# Side-chain edits to a nanobody against a MazG-like domain

The target is a bacterial NTP pyrophosphohydrolase MazG-like domain-containing protein: MKLTFDWAQRKVDQRVLQHPHGYFPDKKIFEKMIEEEKEIEEALLDYEKTPTKENLKAFKTEIGDELFALVCLANKNNISLEECFNLMMEKNQGRAKNDYKKEEK

The starting nanobody, numbered sequentially along its chain, is: QVQLVESGGGLVQPGGSLRLSCAASRSISGIYLMGWYRQAPGKERESVASHFIDGVIEYADSVKGRFTISRDNAKNTVYLQMNSLKPEDTAVYYCTTYEKTANRASWGQGTQVTVSS

This is the structural model for those sequences.
């Protein structure tokens, strides 16, 4: 209930204001996301090999870091994540139907 | 740029109250976020209370129920009513505005709040 996309976007705005330089340029946010994708994969492989509480936490932490960067990109560009999610859900519903019809041919 | 001047800080005993004021140099009616941040010695600056342009208000967990932020657009002023003050609230309090489309923050000079017996 209290965890919404709007809430997350406001929290990140507040967090970024704690630092005097504000949001990074888009290119730097993209570079961080690319790096973080590699770290997420490494953390998952570590957890699969050695499924400890510590490795699970590391994996969750890396997912959170990627989420933070994505929220920064959206906030900086005045994009609603709720709208992005709804657009994705609508597109995927249509794609699934079309894929099923292609297989019947 | 928005110039911001805080007032209302001071020394108060635990359990006491203070009201901080932040006067802005121009209209605040179009500003996305008006807020109060604080910084204690040796600690990072932290958000205390934020008043967003759409009316949403958010507080740090440590001050919920004790502090109230309000905005008076006609007076170009933001307030922080601080009740039930604790020694842990001792800090320099800063007023800020954030203009979202310009990605620009403005900060006041800060006002000292000291809670001590």
């Amino acid at each position: 209930m209290k965890l919404t996309f709007d809430w997350a976007q406001r929290k990140v705005d507040q967090r970024v204001l704690q630092h005097p330089h504000g949001y990074f340029p888009d290119k730097k946010i993209f570079e961080k996301m690319i790096e973080e994708e590699k770290e997420i994969e490494e953390a998952l492989l570590d957890y699969e090999k050695t499924p400890t509480k510590e490795n699970l936490k590391a994996f969750k932490t890396e997912i959170g870091d990627e989420l933070f960067a994505l929220v920064c990109l959206a906030n900086k560009n005045n994009i609603s994540l709720e709208e992005c999610f709804n657009l994705m859900m609508e597109k995927n519903q249509g794609r699934a139907k079309n894929d099923y019809k292609k297989e019947e041919k | 740029q928005v110039q911001l001047v805080e007032s209302g800080g001071g020394l108060v005993q635990p359990g006491g109250s203070l009201r901080l004021s932040c006067a802005a140099s121009r209209s605040i009616s179009g500003i996305y976020l008006m807020g109060w941040y604080r910084q204690a010695p040796g600690k990072e600056r932290e958000s205390v209370a934020s008043h967003f342009i759409d009316g949403v208000i958010e507080y740090a967990d440590s001050v919920k129920g004790r502090f109230t932020i309000s905005r008076d657009n006609a007076k170009n002023t933001v307030y922080l009513q601080m009740n039930s003050l604790k020694p842990e609230d001792t800090a320099v309090y800063y007023c800020t505005t954030y203009e979202k489309t310009a990605n620009r923050a403005s900060w006041g000079q800060g006002t000292q709040v000291t809670v001590s017996s």

All structures and binding outcomes here are computed predictions, not experimental measurements.

1. Our first candidate, L33M+Y98D, scores far below the starting design, which remains the baseline. Binder Leu33 in CDR1 and Tyr98 in CDR3 both rest against target Leu17 beforehand, and afterwards the model cannot place the nanobody reliably. Putting a charge beside that hydrophobic leucine is a plausible cause, though we cannot separate the two edits.

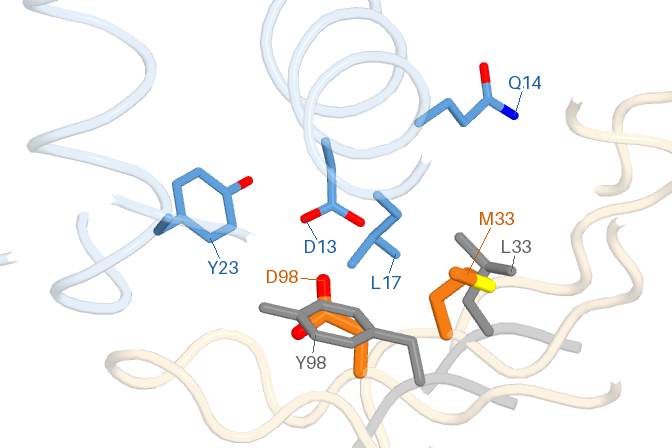
Y98D and L33M near target Asp13, Gln14, Leu17 and Tyr23, with old side chains gray, new ones orange and target residues blue. The close-ups each come from a single predicted structure, whose polar contacts are dashed; the text follows the consensus of the predictions, so the two can differ.

2. Y59R+Y98P is predicted to be severely damaging, and no dependable binding geometry emerges. Binder Tyr59 in CDR2 has no lasting contact to give up, so suspicion falls on position 98. Proline removes the ring that covers target Leu17 and also restricts the CDR3 backbone.

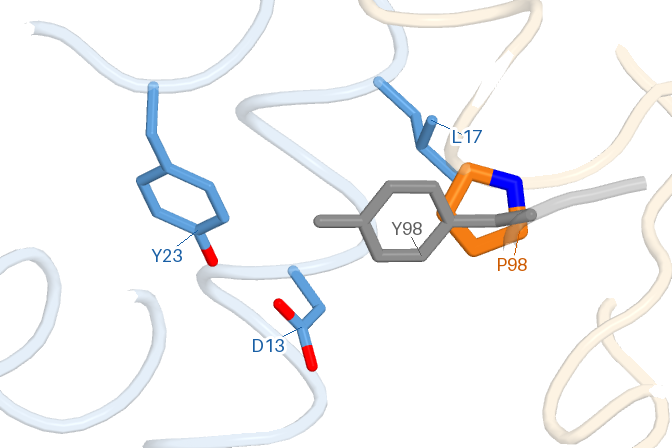
Y98P overlaid on the baseline pose, near target Asp13, Leu17 and Tyr23.

3. With F52M+A105D, the candidate lands far below the baseline. Binder Phe52 in CDR2 lies against target Arg10 and Gln14, while Ala105 in CDR3 just grazes target Leu17. The edited complex is too uncertain to read, but trading a flat ring for a flexible chain could hurt, as could a charge near the leucine.

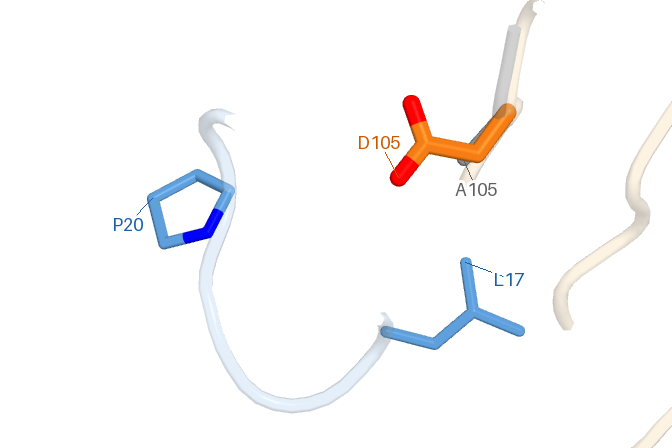
A105D overlaid on the baseline pose, near target Leu17 and Pro20.

4. Y32K+S50L is also predicted to do heavy damage. In the baseline, binder Tyr32 in CDR1 packs against and hydrogen-bonds to target Asp13, and Ser50 in CDR2 does the same with target Gln14. Lysine might seem a natural partner for aspartate, yet no convincing pose forms. Leucine, meanwhile, adds bulk and cannot replace the serine's hydrogen bond.

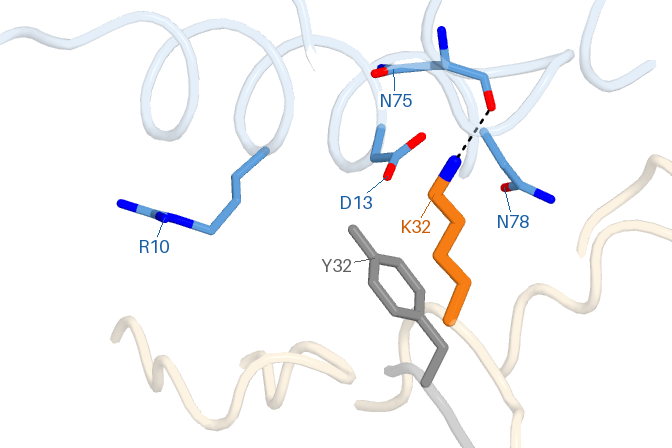
Y32K near target Arg10, Asp13, Asn75 and Asn78.

5. F52W+Y98F scores above the baseline and takes its place. Binder Trp52 keeps the packing on target Arg10 and Gln14 and adds a hydrogen bond to target Asp13, which an indole can donate and a phenyl ring cannot. Binder Phe98 still covers target Leu17 and now reaches Tyr23, so the tyrosine hydroxyl appears dispensable. Binder Asp54 takes over from Glu58 in pairing with target Arg10, while binder Lys100 loses its salt bridge to target Asp13.

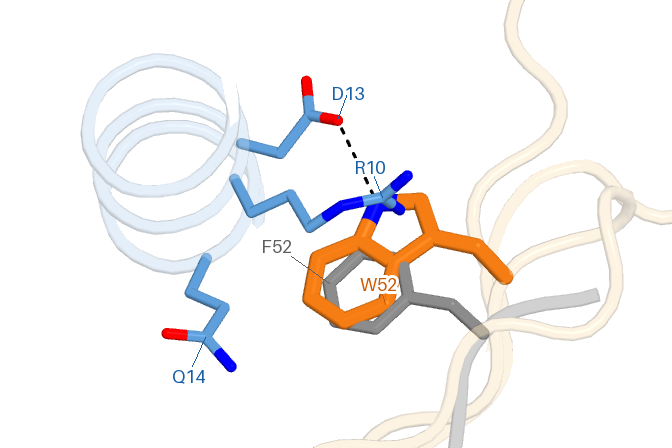
F52W near target Arg10, Asp13 and Gln14.

6. Next, I53K+E58D+N103Q is predicted to be advantageous, and we carry all three edits forward. The pose shifts. In CDR2, the shorter Asp58 leaves target Arg10 to pack against Trp7, form a salt bridge with Lys11 and hydrogen-bond to Gln14. In CDR3, Gln103 trades the target's loop from His21 to Tyr23 for a backbone hydrogen bond at Asn75 and packing on Lys76. Binder position 53 makes no persistent contact either way, and binder Trp52 gives up its bond to target Asp13. No single edit can claim the gain.

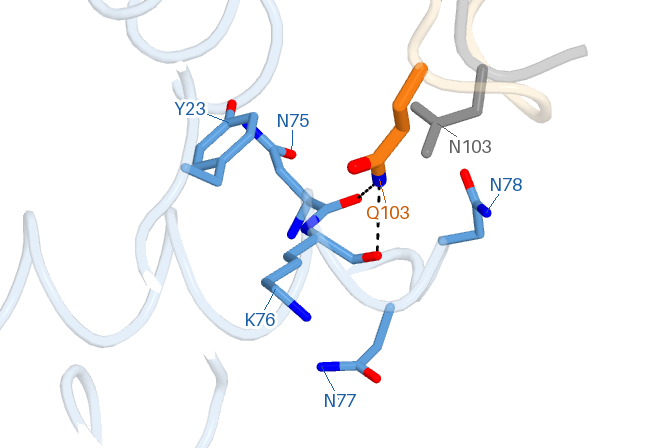
N103Q, with the earlier binder overlaid on the new pose, near target Tyr23, Asn75, Lys76 and Asn78.

7. M34V+T96L scores above the baseline and replaces it. Binder position 34 in CDR1 stays off the target, and Leu96 in CDR3 only brushes target Leu17, which threonine did not reach. Binder Trp52 and Phe98 actually lose packing on target Trp7 and Asp13, respectively. The contacts do not explain this improvement.

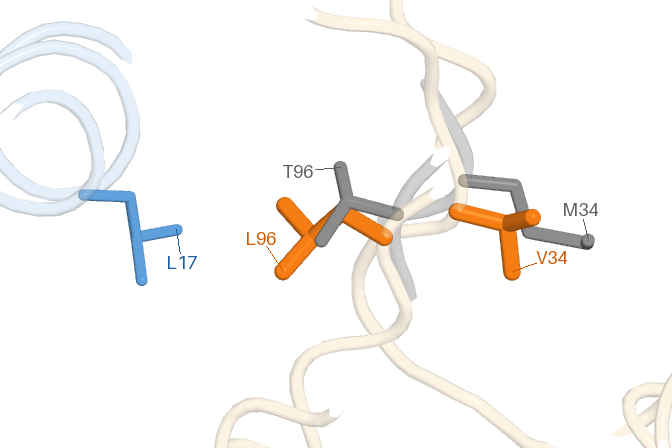
T96L and M34V near target Leu17.

8. The prediction for F98T+A105R is a steep drop below the baseline. Binder Phe98 covers target Leu17 and Ala105 sits at its edge, but with a small polar residue and a long charged one there, the model finds no trustworthy pose. Each candidate so far without a ring at position 98 behaves this way, although each has a second edit.

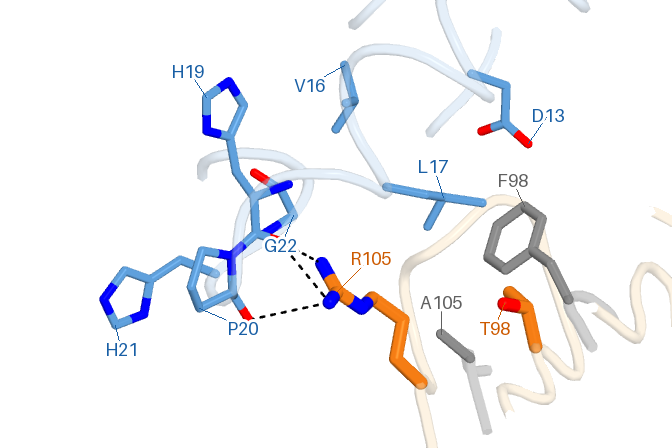
A105R and F98T near target Asp13, Val16, Leu17 and the loop from His19 to Gly22.

9. L33V+D54S+K100E falls far below the baseline. Binder Val33 loses the leucine's faint touch on target Leu17, and Ser54 in CDR2 gives up the salt bridge to target Arg10. In CDR3, Lys100, which in this baseline pairs with target Asp13 and hydrogen-bonds to Asn75, becomes a glutamate that merely skims target Asn78. Placing an acid near Asp13 probably compounds the loss of charge pairing.

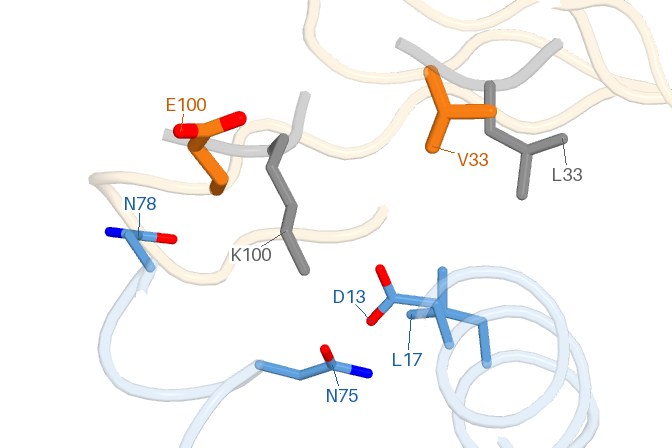
K100E and L33V near target Asp13, Leu17, Asn75 and Asn78.

10. Y32L+L33I+D58N is predicted to be highly damaging, and the placement becomes unreliable. Binder Leu32 has no hydroxyl to offer target Asp13, and Asn58 keeps the aspartate's shape without the charge that pairs with target Lys11. Ile33 alters only a marginal contact with target Leu17, making the other two edits likelier causes.

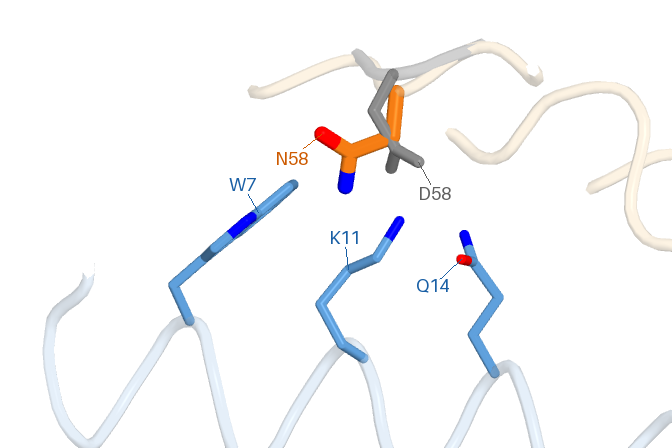
D58N overlaid on the baseline pose, near target Trp7, Lys11 and Gln14.

11. For W52F+L96T+T101D, the score is below the baseline. Binder Phe52 still packs against target Arg10 and also meets Gln14, but Thr96 loses the light contact with target Leu17. In CDR3, Asp101 no longer makes the threonine's backbone hydrogen bond to target Asn78. Framework Ser47 also lets go of target Gln14, so the cost may be spread across the interface.

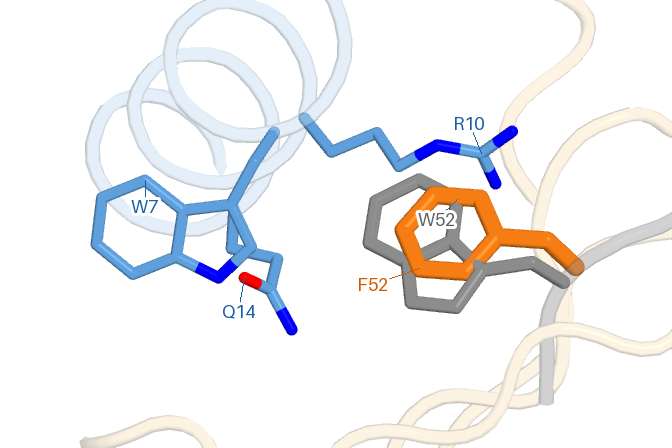
W52F near target Trp7, Arg10 and Gln14.

12. Y32R+D58S+T101Y scores far below the baseline. In a shifted pose, binder Arg32 gains a salt bridge to target Asp13 and a hydrogen bond to the Asn75 backbone, but binder Lys100 and Asp54 lose their own salt bridges. Ser58 keeps only its bond to target Gln14, and Tyr101 swaps a hydrogen bond for packing on target Asn77 and Asn78. An attractive new charge pair can come at the expense of existing ones.

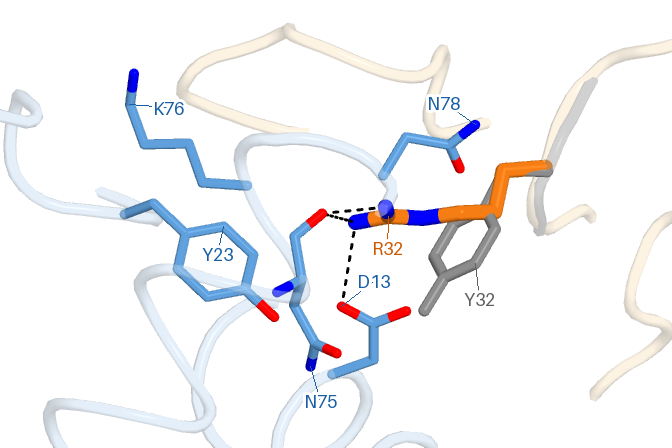
Y32R, with the earlier binder overlaid on the new pose, near target Asp13, Tyr23, Asn75 and Asn78.

13. We see a large predicted loss for Y32Q+S50G. Binder Gln32 is capable of hydrogen bonding, yet makes no lasting contact with target Asp13, and Gly50 has no hydroxyl for target Gln14. The inference is that polarity alone is insufficient at position 32, where tyrosine also supplies reach and a rigid packing surface.

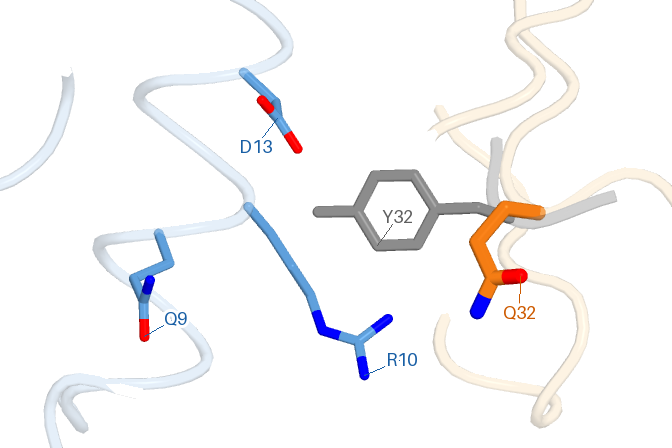
Y32Q near target Gln9, Arg10 and Asp13.

14. D54A+T101A is predicted to be damaging. Binder Ala54 cannot pair with target Arg10, and binder Asp58 loses target Trp7 and Lys11 as well. Ala101 drops the hydrogen bond to target Asn78. Since that bond uses the binder's backbone, the threonine side chain may help by holding the loop in position.

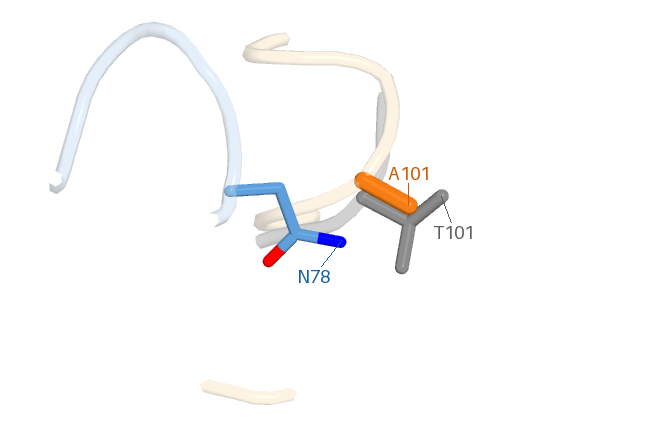
T101A near target Asn78.

15. Reverting two positions with W52F+Q103N puts the candidate below the baseline. Binder Phe52 packs against target Arg10 and Gln14, so the smaller ring still finds partners. Asn103, one methylene shorter than glutamine, loses target Asn75 and Lys76 and only grazes Tyr23. Reach may matter there, although both reversions could contribute.

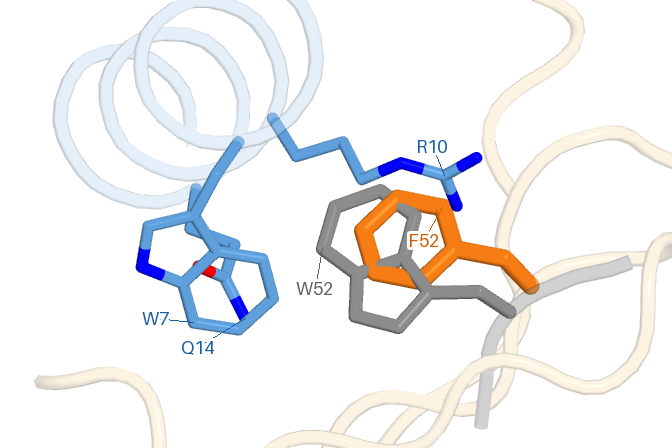
W52F beside target Trp7, Arg10 and Gln14.

16. L33F+D58S+T101V comes in far below the baseline. Binder Phe33 packs more fully on target Leu17, but Ser58 retains only target Trp7, losing Lys11 and Gln14. Val101, shaped like threonine without its hydroxyl, loses the backbone bond to target Asn78. The added hydrophobic contact apparently cannot offset these polar losses.

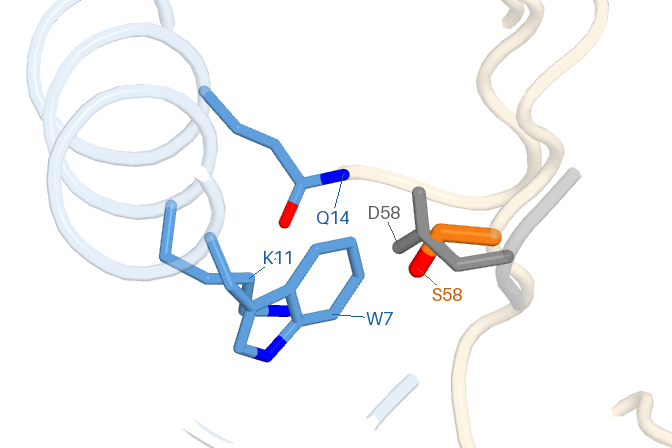
D58S near target Trp7, Lys11 and Gln14.

17. The chemically conservative D54E+D58E is predicted to be severely damaging. Binder Glu54 loses the salt bridge to target Arg10. Glu58 pairs with both target Arg10 and Lys11, but abandons the Trp7 packing and the Gln14 hydrogen bond. Both charges are preserved, which suggests that side-chain length matters on this stretch of helix.

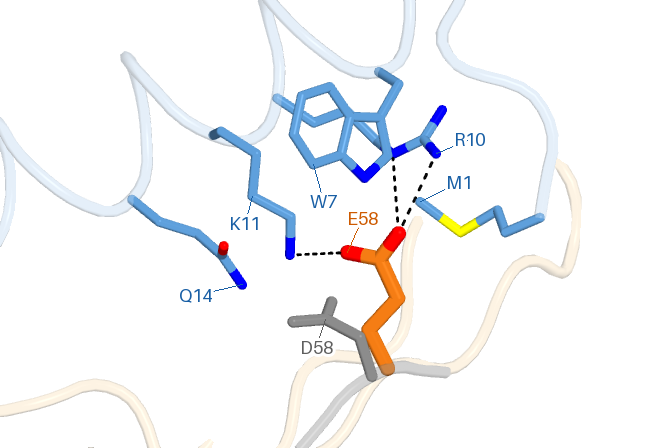
D58E near target Trp7, Arg10, Lys11 and Gln14.

18. Y32N+D58M+K100Q scores below the baseline. Binder Asn32 loses target Asp13, and Met58 lies against target Trp7, Arg10 and Lys11 without the aspartate's polar bonds. Gln100 gives up the Asp13 salt bridge but hydrogen-bonds to the backbone of target Asn75 and Lys76. Those replacements, along with a renewed bond from binder Trp52 to target Asp13, may cushion the loss.

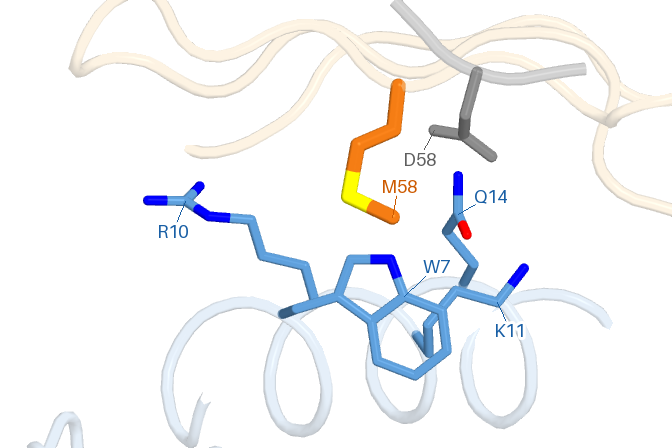
D58M near target Trp7, Arg10, Lys11 and Gln14.

The best design is candidate 7, which carries M34V+F52W+I53K+E58D+T96L+Y98F+N103Q. It scores far above the start, with moderate confidence in its predicted interface.

Its sequence is: QVQLVESGGGLVQPGGSLRLSCAASRSISGIYLVGWYRQAPGKERESVASHWKDGVIDYADSVKGRFTISRDNAKNTVYLQMNSLKPEDTAVYYCLTFEKTAQRASWGQGTQVTVSS

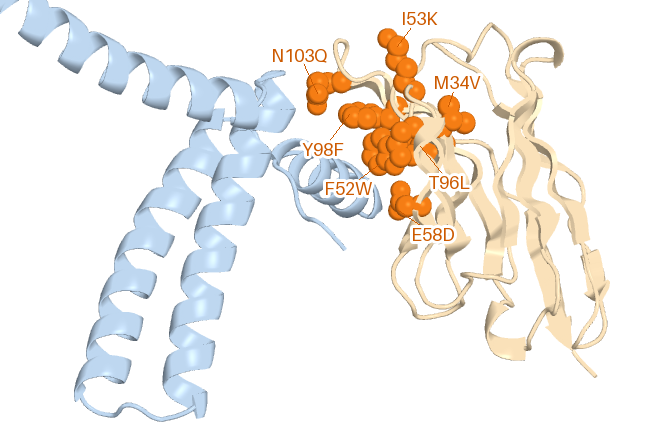
The whole final complex, with the target pale blue, the binder pale orange and side chains that differ from the start as orange spheres.

So what does this target want? The predictions favor a binder that follows the target helix from Trp7 to Gln18, though every candidate combines edits and single-position preferences remain inferences. On the binder, that means short acids at 54 and 58 for target Arg10 and Lys11, an aromatic at 52, preferably tryptophan, against Arg10, and Tyr32 and Lys100 for Asp13. Small hydroxyl side chains at binder 47 and 50 suit target Gln14. Target Leu17 favors a ring at binder 98, backed by framework Tyr37 and Trp107. Beyond that helix, binder Thr101 and Gln103 hold the target region from Asn75 to Asn78.

The predictions argue against removing the rings at binder 32, 52 or 98, lengthening or neutralizing the acids at 54 and 58, reversing the charge at 100, replacing Ser50 or Thr101, or putting charges beside target Leu17.